# Designing a minibinder for a phage tail assembly protein

The target is a phage tail assembly protein from Acetobacteraceae, or possibly one domain of it.

Target sequence: MTKKNVKVIKFDEIEVGGVKYDNVTVRKPTFGEKYLPQKKFKTTPPSPEEFLDYQIQLACKITDLPVEVFMQLESNVGEEIIDFLN

Starting minibinder: SREEQRKATIKLFNKFARLMVLVEKTRKNDPVLREAAIKEALRVLQQTIAAAGEPPLQGIDPNDVSEADLARMWDVGWRVPQAAEAQ

Modelled complex:
């Protein structure tokens, strides 16, 4: 049974640096993890690109995936991870 | 349920935000793709607003979306999930 604040997502195998990845455990970010980086936004609201970059950085933090792995995920998998952040 | 509505709203907003990134990236070098991305972004924005239980955004012609319209779309869209999270 998946806890409400934790989810396991499976995906087609990706290899980076000799390490193979085929799933990820996603947790909810803490309040600080979610909101402190938003203080770095250049504007309010941030540009769409700055917001997406923030989401990618946060996704990598709460999954412990290298950014190189995250950027190789099929878009539906990456989107599922990002949707879980909220 | 309220939680299902919140999740649906945020999911639609994230889709809208990705489309707005595409609009930004195509600004100078692919007018056909840019026009398509703008129309889809507006359509998804209206779905986002509707999912949040709000009336549709008025005053934007989908066939003639100015830079000011795009800024307004983004400002409106940004506020929808912020309100949902504050609930």
């Amino acid at each position: 049974m998946t806890k409400k604040n934790v989810k396991v997502i499976k995906f087609d195998e990706i290899e980076v640096g000799g390490v193979k990845y085929d799933n990820v455990t996603v947790r909810k970010p803490t309040f600080g993890e979610k909101y402190l980086p938003q203080k770095k936004f250049k504007t309010t609201p941030p540009s769409p690109e700055e917001f997406l970059d923030y989401q990618i950085q946060l996704a990598c933090k709460i999954t412990d995936l290298p950014v190189e792995v995250f950027m190789q995920l099929e878009s539906n998998v990456g989107e599922e991870i990002i949707d879980f952040l909220n | 349920s309220r939680e299902e509505q919140r999740k649906a709203t945020i999911k639609l907003f994230n889709k809208f935000a990705r489309l707005m990134v595409l609009v930004e990236k195509t600004r100078k070098n692919d007018p056909v793709l840019r026009e398509a991305a703008i129309k889809e972004a507006l359509r998804v924005l209206q779905q986002t607003i509707a999912a949040a239980g709000e009336p549709p955004l008025q005053g934007i012609d989908p066939n003639d979306v100015s830079e000011a319209d795009l800024a307004r779309m983004w400002d409106v869209g940004w506020r929808v999930p912020q309100a949902a999270e504050a609930q």

Every structure and binding outcome here comes from computational prediction, and none has been measured.

## 1. Val21Asp

Problem: Val21, in the binder's first helix, rests against the target's Pro48 and Leu52. What happens if it becomes aspartate?

Solution: Predicted binding is sharply reduced, and the starting design stays. The model cannot place this variant on the target with confidence. Pressing a charged carboxylate against nonpolar side chains probably costs it water without supplying a partner.

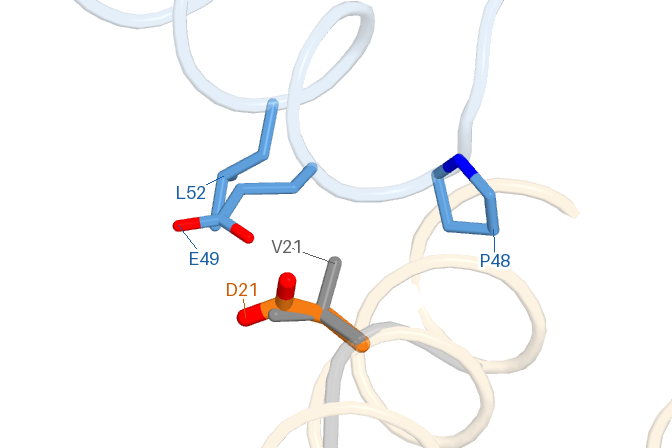
Val21Asp is overlaid on the earlier design's pose near Pro48, Glu49 and Leu52, with the old side chain gray, the new one orange and target residues blue. These views use one predicted model apiece and draw its polar contacts as dashes; the description keeps to bonds found in a majority of the models.

## 2. Lys11Asn

Problem: The binder's Lys11 lies against the target's Asp83. How does a shorter, neutral asparagine compare?

Solution: The swap is predicted to be harmful and is dropped. Asn11 still touches Asp83, while the binder's Trp74 loses contact with the target's Phe51. A positive charge likely suits the neighboring acid better than an amide does.

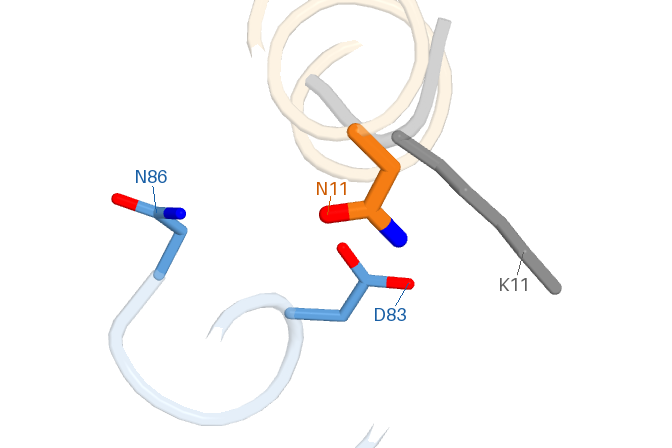
Lys11Asn is shown with the target's Asp83 and Asn86.

## 3. Pro81His

Problem: Pro81, in the binder's third helix, has no consistent contact with the target. What does histidine do here?

Solution: Predicted binding is improved, making this the best design so far. His81 reaches the target's Phe51, although the binder's Arg6 also comes close to the similarly charged target Lys34. The new ring contact may explain the gain, and removing a proline may also help the helix.

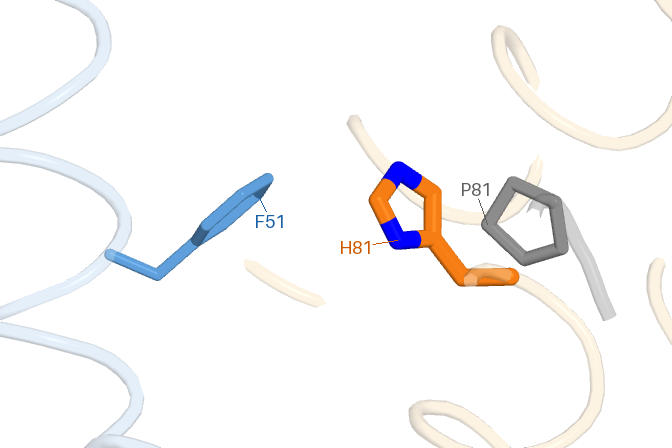
Pro81His is shown with the target's Phe51.

## 4. Glu85Asp

Problem: The binder's Glu85 forms a salt bridge with the target's Lys34 and a hydrogen bond with its Tyr35. Does the acid's length matter?

Solution: Predicted binding is essentially unchanged, so Glu85 stays for now. Asp85 keeps both interactions, though the binder's Lys11 loses a salt bridge to the target's Asp83. Either acid apparently reaches far enough.

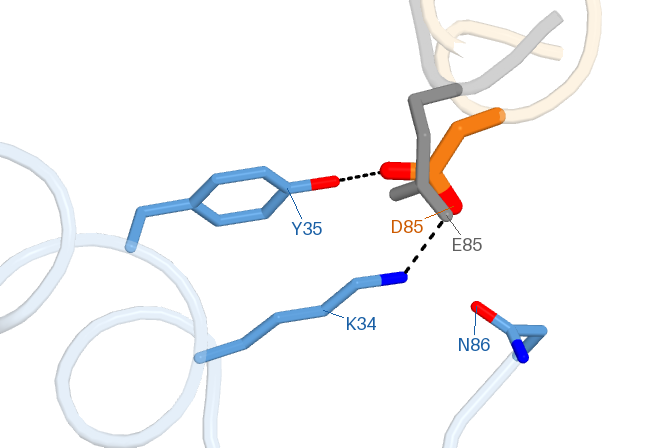
Glu85Asp is shown with the target's Lys34, Tyr35 and Asn86.

## 5. Ala36Arg/Glu85Met

Problem: Ala36, in the binder's second helix, makes no lasting target contact, while Glu85 engages the target's Lys34 and Tyr35. What follows from arginine at 36 and methionine at 85?

Solution: The pair is computed to be unfavorable and is set aside. Arg36 finds no partner, and Met85 only grazes the target's Lys34 and Asn86. Losing the acid's salt bridge and hydrogen bond is a plausible cause, but the swaps are not tested separately.

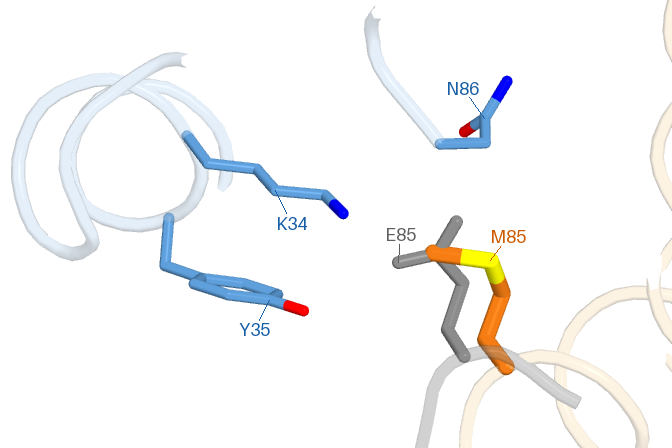
Glu85Met is shown with the target's Lys34, Tyr35 and Asn86.

## 6. Phe13Tyr

Problem: The binder's Phe13 sits against the target's Phe51. What is the effect of adding a hydroxyl to its ring?

Solution: This swap is predicted to destabilize the complex severely, and Phe13 is kept. Tyr13 still meets Phe51, so the contacts do not explain the drop. The hydroxyl may lack room or a hydrogen-bonding partner.

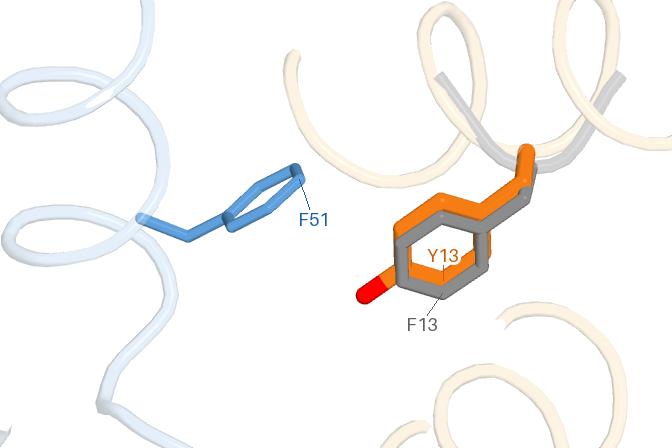
Phe13Tyr is shown with the target's Phe51.

## 7. Trp74Tyr

Problem: The binder's Trp74 covers the target's Pro45, Ser47, Pro48 and Phe51 and hydrogen-bonds to the backbone of Pro46. How does tyrosine fare in its place?

Solution: Predicted binding is reduced, so tryptophan stays. Tyr74 keeps the hydrogen bond and the packing on Pro45, Ser47 and Pro48, but misses Phe51. The binder's Val21 also loses the target's Leu52. The broader indole ring probably fits this proline-rich surface better.

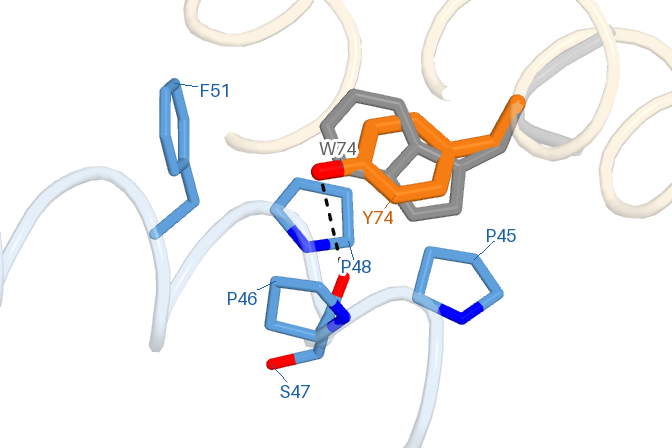
Trp74Tyr is shown with the target's Pro45, Pro46, Ser47, Pro48 and Phe51.

## 8. Trp78Phe

Problem: One helical turn along, the binder's Trp78 nestles against the target's Pro45, Pro46 and Phe51. What changes with phenylalanine?

Solution: The smaller ring is predicted to be harmful and is not adopted. Phe78 touches the same residues, but the binder's Lys11 parts from the target's Asp83, and its Ala17 from Phe51. Tryptophan's bulk may help seat the whole binder, including the first helix.

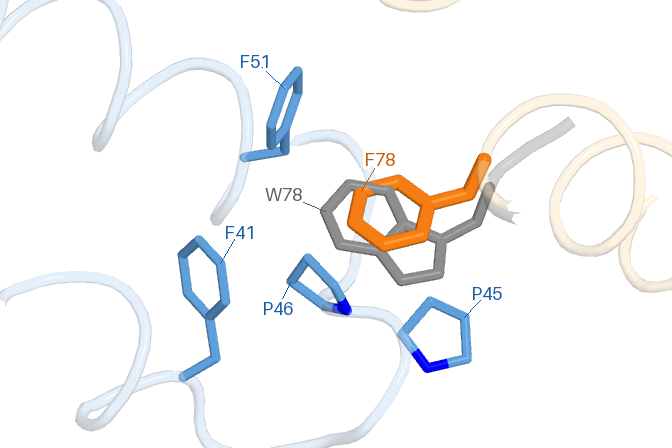
Trp78Phe is shown with the target's Phe41, Pro45, Pro46 and Phe51.

## 9. Ala17Ser

Problem: The binder's Ala17 touches the target's Phe51. How does the complex respond to a small polar serine?

Solution: Serine is predicted to stabilize the complex and joins His81 in the best design so far. Ser17 only brushes the target's Pro48 and Phe51, but its neighbors shift. The binder's Arg18 gains packing on the target's Leu52 and a hydrogen bond to Gln55, and the binder's Glu24 reaches Pro48. Meanwhile, Lys11 and Arg18 give up packing on the target's Asp83 and Glu79, respectively. The benefit seems indirect, perhaps a better seating of the first helix.

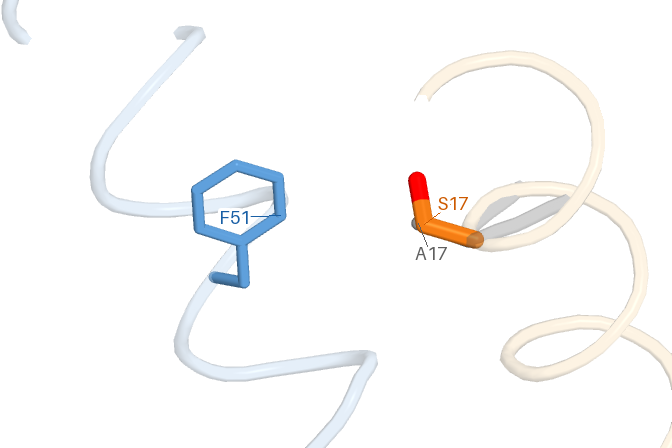
Ala17Ser is shown with the target's Phe51.

## 10. Lys25Arg/Glu85Asp

Problem: The binder's Lys25 hardly reaches the target's Glu49, and its Glu85 pairs with the target's Lys34. What happens when both side chains change but keep their charges?

Solution: The combination is computed to be favorable, and both swaps carry forward. Arg25 lies against Glu49 and forms a salt bridge with it. Asp85 keeps the bridge to Lys34 and hydrogen-bonds to the target's Asn86. Since Glu85Asp alone made little difference earlier, arginine is the likelier contributor, though it is not isolated here.

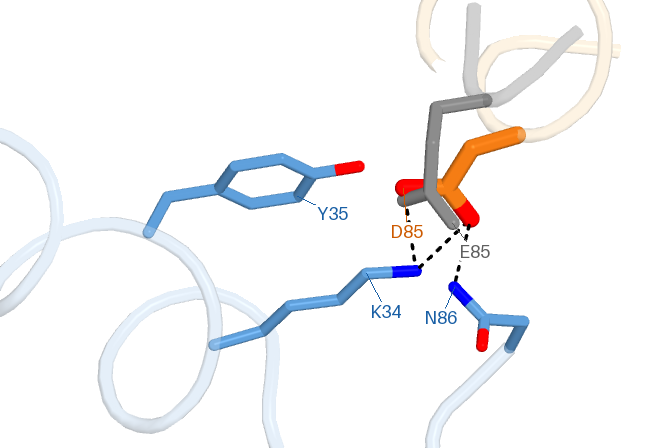
Glu85Asp is shown with the target's Lys34, Tyr35 and Asn86.

## 11. Glu3Pro/Val21Arg

Problem: The binder's Glu3 has no regular target contact, while Val21 now touches the target's Pro48, Glu49 and Leu52. How do proline at 3 and arginine at 21 perform together?

Solution: Predicted binding is reduced, and neither swap is kept. Pro3 stays clear of the target. Arg21 gains a salt bridge to Glu49 but leaves Pro48. Among other shifts, the binder's Arg18 loses the target's Leu52 and Gln55, and its Lys11 loses the bridge to Asp83. Valine's compact nonpolar fit may outweigh an added charge pair, though proline could share the blame.

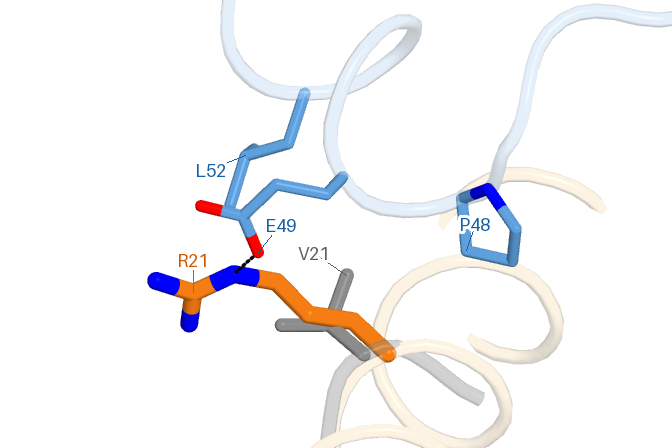
Val21Arg is shown with the target's Pro48, Glu49 and Leu52.

## 12. Lys7Arg

Problem: The binder's Lys7 does not consistently touch the target. Does arginine behave differently?

Solution: The swap is predicted to be harmless but brings no clear gain, so Lys7 remains. Arg7 also finds no stable partner, as might be expected when the charge is preserved outside the main interface.

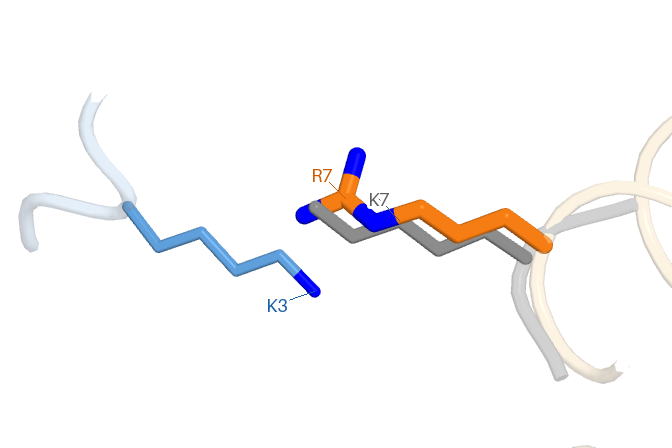
Lys7Arg is shown with the target's Lys3.

## 13. Ser17Ala

Problem: The binder's Ser17 skims the target's Pro48 and Phe51. With Arg25 and Asp85 now present, what does returning to alanine do?

Solution: The reversal is computed to be unfavorable, and serine stays. Ala17 regains its packing on Phe51, but the binder's Arg18 lets go of the target's Leu52 and Gln55, and its Lys11 loses the bridge to Asp83. This supports the idea that serine helps through its neighbors.

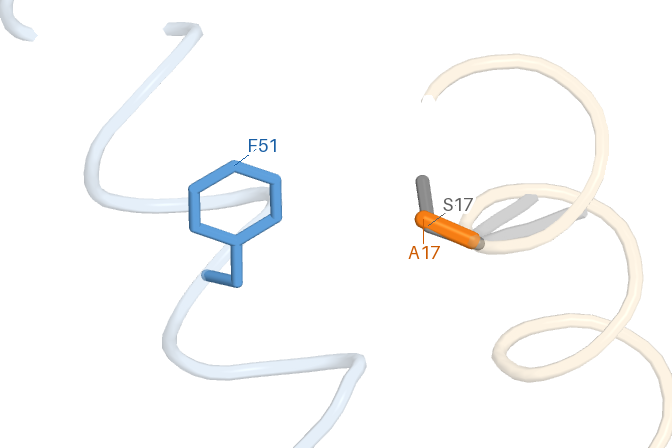
Ser17Ala is shown with the target's Phe51.

## 14. Ser17Ile/Arg25Lys

Problem: The binder's Ser17 lightly touches the target's Pro48 and Phe51, and its Arg25 pairs with the target's Glu49. What comes of isoleucine at 17 and lysine at 25?

Solution: Predicted binding is greatly reduced, and the variant is discarded. Ile17 presses on the target's Phe51 and Leu52, while Lys25 loses the salt bridge. The binder's Arg18 again leaves Leu52 and Gln55. Bulk at 17 may displace the helix while lysine holds Glu49 less well, but their shares cannot be separated.

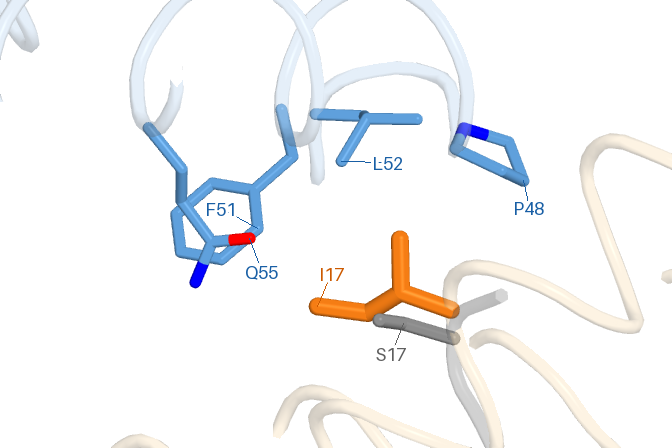
Ser17Ile is shown with the target's Pro48, Phe51, Leu52 and Gln55.

## 15. Glu3Tyr

Problem: Glu3, near the binder's N-terminus, has no settled contact with the target. What does an aromatic ring do there?

Solution: Predicted binding is about the same, and Glu3 is retained. Tyr3 does not engage the target either, which suggests this position contributes little to the interface.

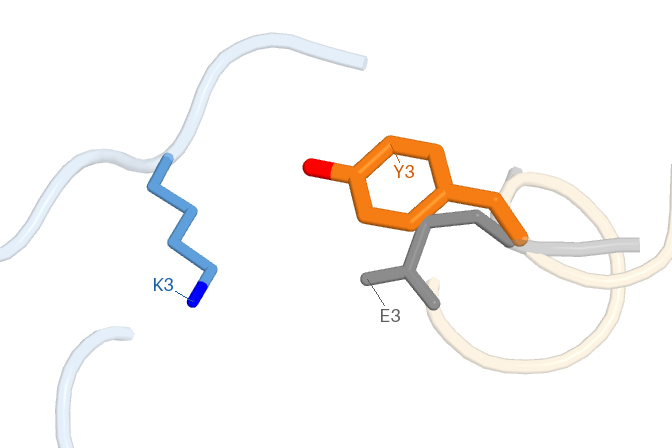
Glu3Tyr is shown with the target's Lys3.

## 16. Arg18Lys/Val21Trp

Problem: The binder's Arg18 touches the target's Leu52, hydrogen-bonds to Gln55 and forms a salt bridge with Glu79. Its Val21 meets the target's Pro48, Glu49 and Leu52. How do lysine at 18 and tryptophan at 21 compare?

Solution: Together they are predicted to be very harmful, and both are dropped. No reliable pose emerges, so new contacts cannot be read. Tryptophan may crowd valine's site, and lysine lacks arginine's branched hydrogen-bonding tip. Either or both could be responsible.

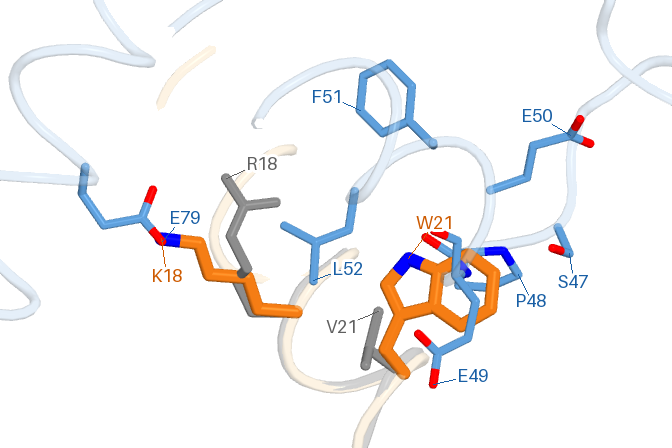
Arg18Lys/Val21Trp is overlaid on the earlier design's pose near the target's Ser47, Pro48, Glu49, Glu50, Phe51, Leu52 and Glu79.

## 17. Arg25Phe

Problem: The binder's Arg25 both leans on the target's Glu49 and pairs with its charge. What happens with phenylalanine?

Solution: This swap is computed to be strongly unfavorable, so Arg25 stays. Phe25 still touches Glu49 but cannot form a salt bridge. The binder's Val21 loses Glu49, and its Arg18 loses the target's Leu52 and Gln55. With arginine the only change, its charge pairing looks important.

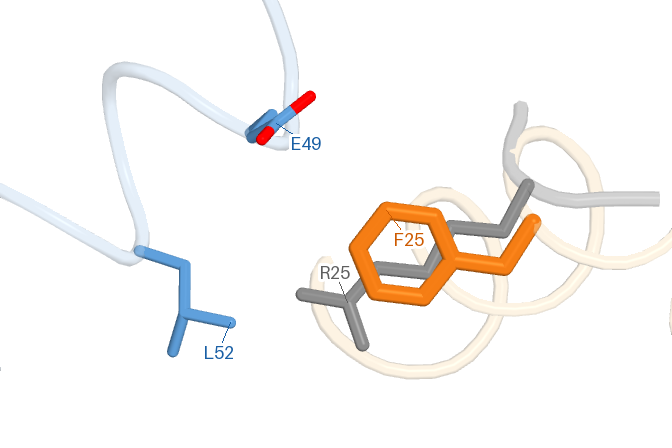
Arg25Phe is shown with the target's Glu49 and Leu52.

## 18. Phe13Tyr

Problem: The binder's Phe13 still rests on the target's Phe51. How does tyrosine fare now that Ser17, Arg25 and Asp85 are in place?

Solution: Predicted binding is reduced, though less dramatically than before, and Phe13 remains. Tyr13 keeps the Phe51 contact, but the binder's Lys11 and Arg18 lose their salt bridges to the target's Asp83 and Glu79. Accommodating the hydroxyl may nudge the helix out of position.

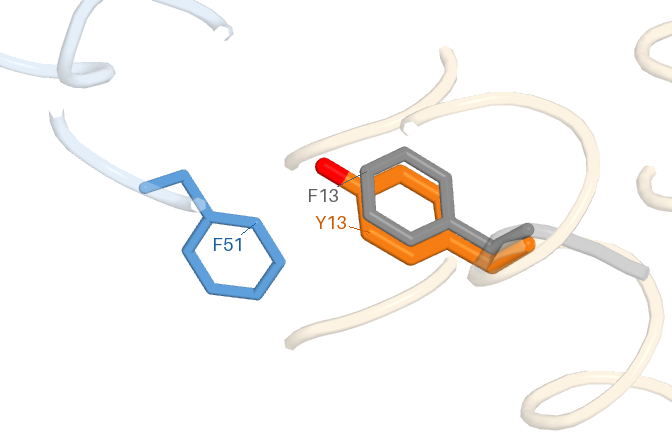
Phe13Tyr is shown with the target's Phe51.

## 19. His81Phe

Problem: The binder's His81 lies against the target's Phe51. What difference does a nonpolar ring make?

Solution: Predicted binding is effectively unchanged, so histidine is kept. Phe81 touches Phe51 and also the target's Asn86. An aromatic ring seems to matter more here than histidine's polar atoms.

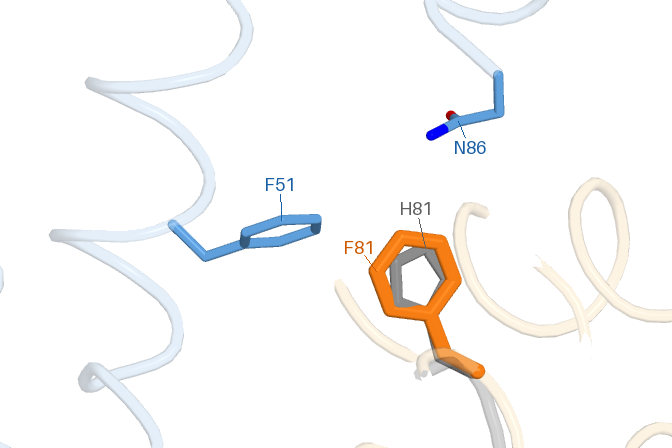
His81Phe is shown with the target's Phe51 and Asn86.

## What this target wants

The best design overall is variant 10, carrying Ala17Ser/Lys25Arg/Pro81His/Glu85Asp. Its interface is modelled with confidence, and its predicted binding is much better than the starting design's.

Final minibinder: SREEQRKATIKLFNKFSRLMVLVERTRKNDPVLREAAIKEALRVLQQTIAAAGEPPLQGIDPNDVSEADLARMWDVGWRVHQAADAQ

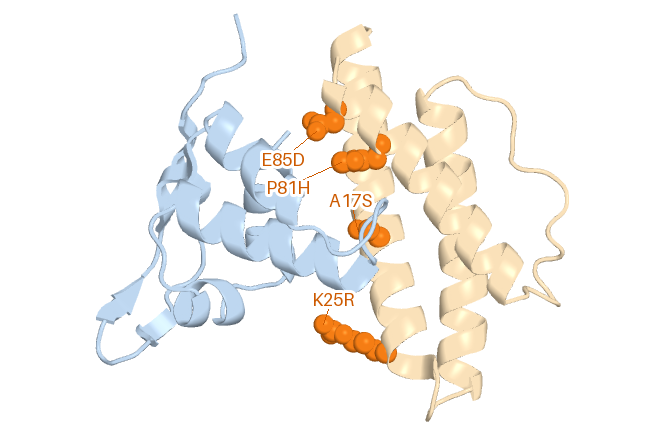
The final complex is shown with the target pale blue, the binder pale orange and the side chains that differ from the start as orange spheres.

The predictions favor close, largely nonpolar packing over the target's Pro45, Pro46, Pro48, Phe51 and Leu52. On the binder, that means tryptophans at 74 and 78, phenylalanine at 13, histidine or phenylalanine at 81 and a compact valine at 21. Position 17 does best with serine, apparently by letting its neighbors engage.

Around that patch, the predictions favor complementary charges: binder Lys11 for target Asp83, Arg18 for Glu79 and nearby Gln55, Arg25 for Glu49, and either acid at 85 for Lys34. The binder's Ile10, Asn14, Met20 and Glu24 also touch the target but are untested, while positions 3 and 7 offer no predicted gain.

The changes to avoid are a hydroxyl on ring 13, smaller rings at 74 or 78, aspartate at 21 and loss of the positive charge at 11 or 25. Bulky residues at 17 or 21 and an uncharged one at 85 also look unfavorable, though that evidence comes only from paired swaps.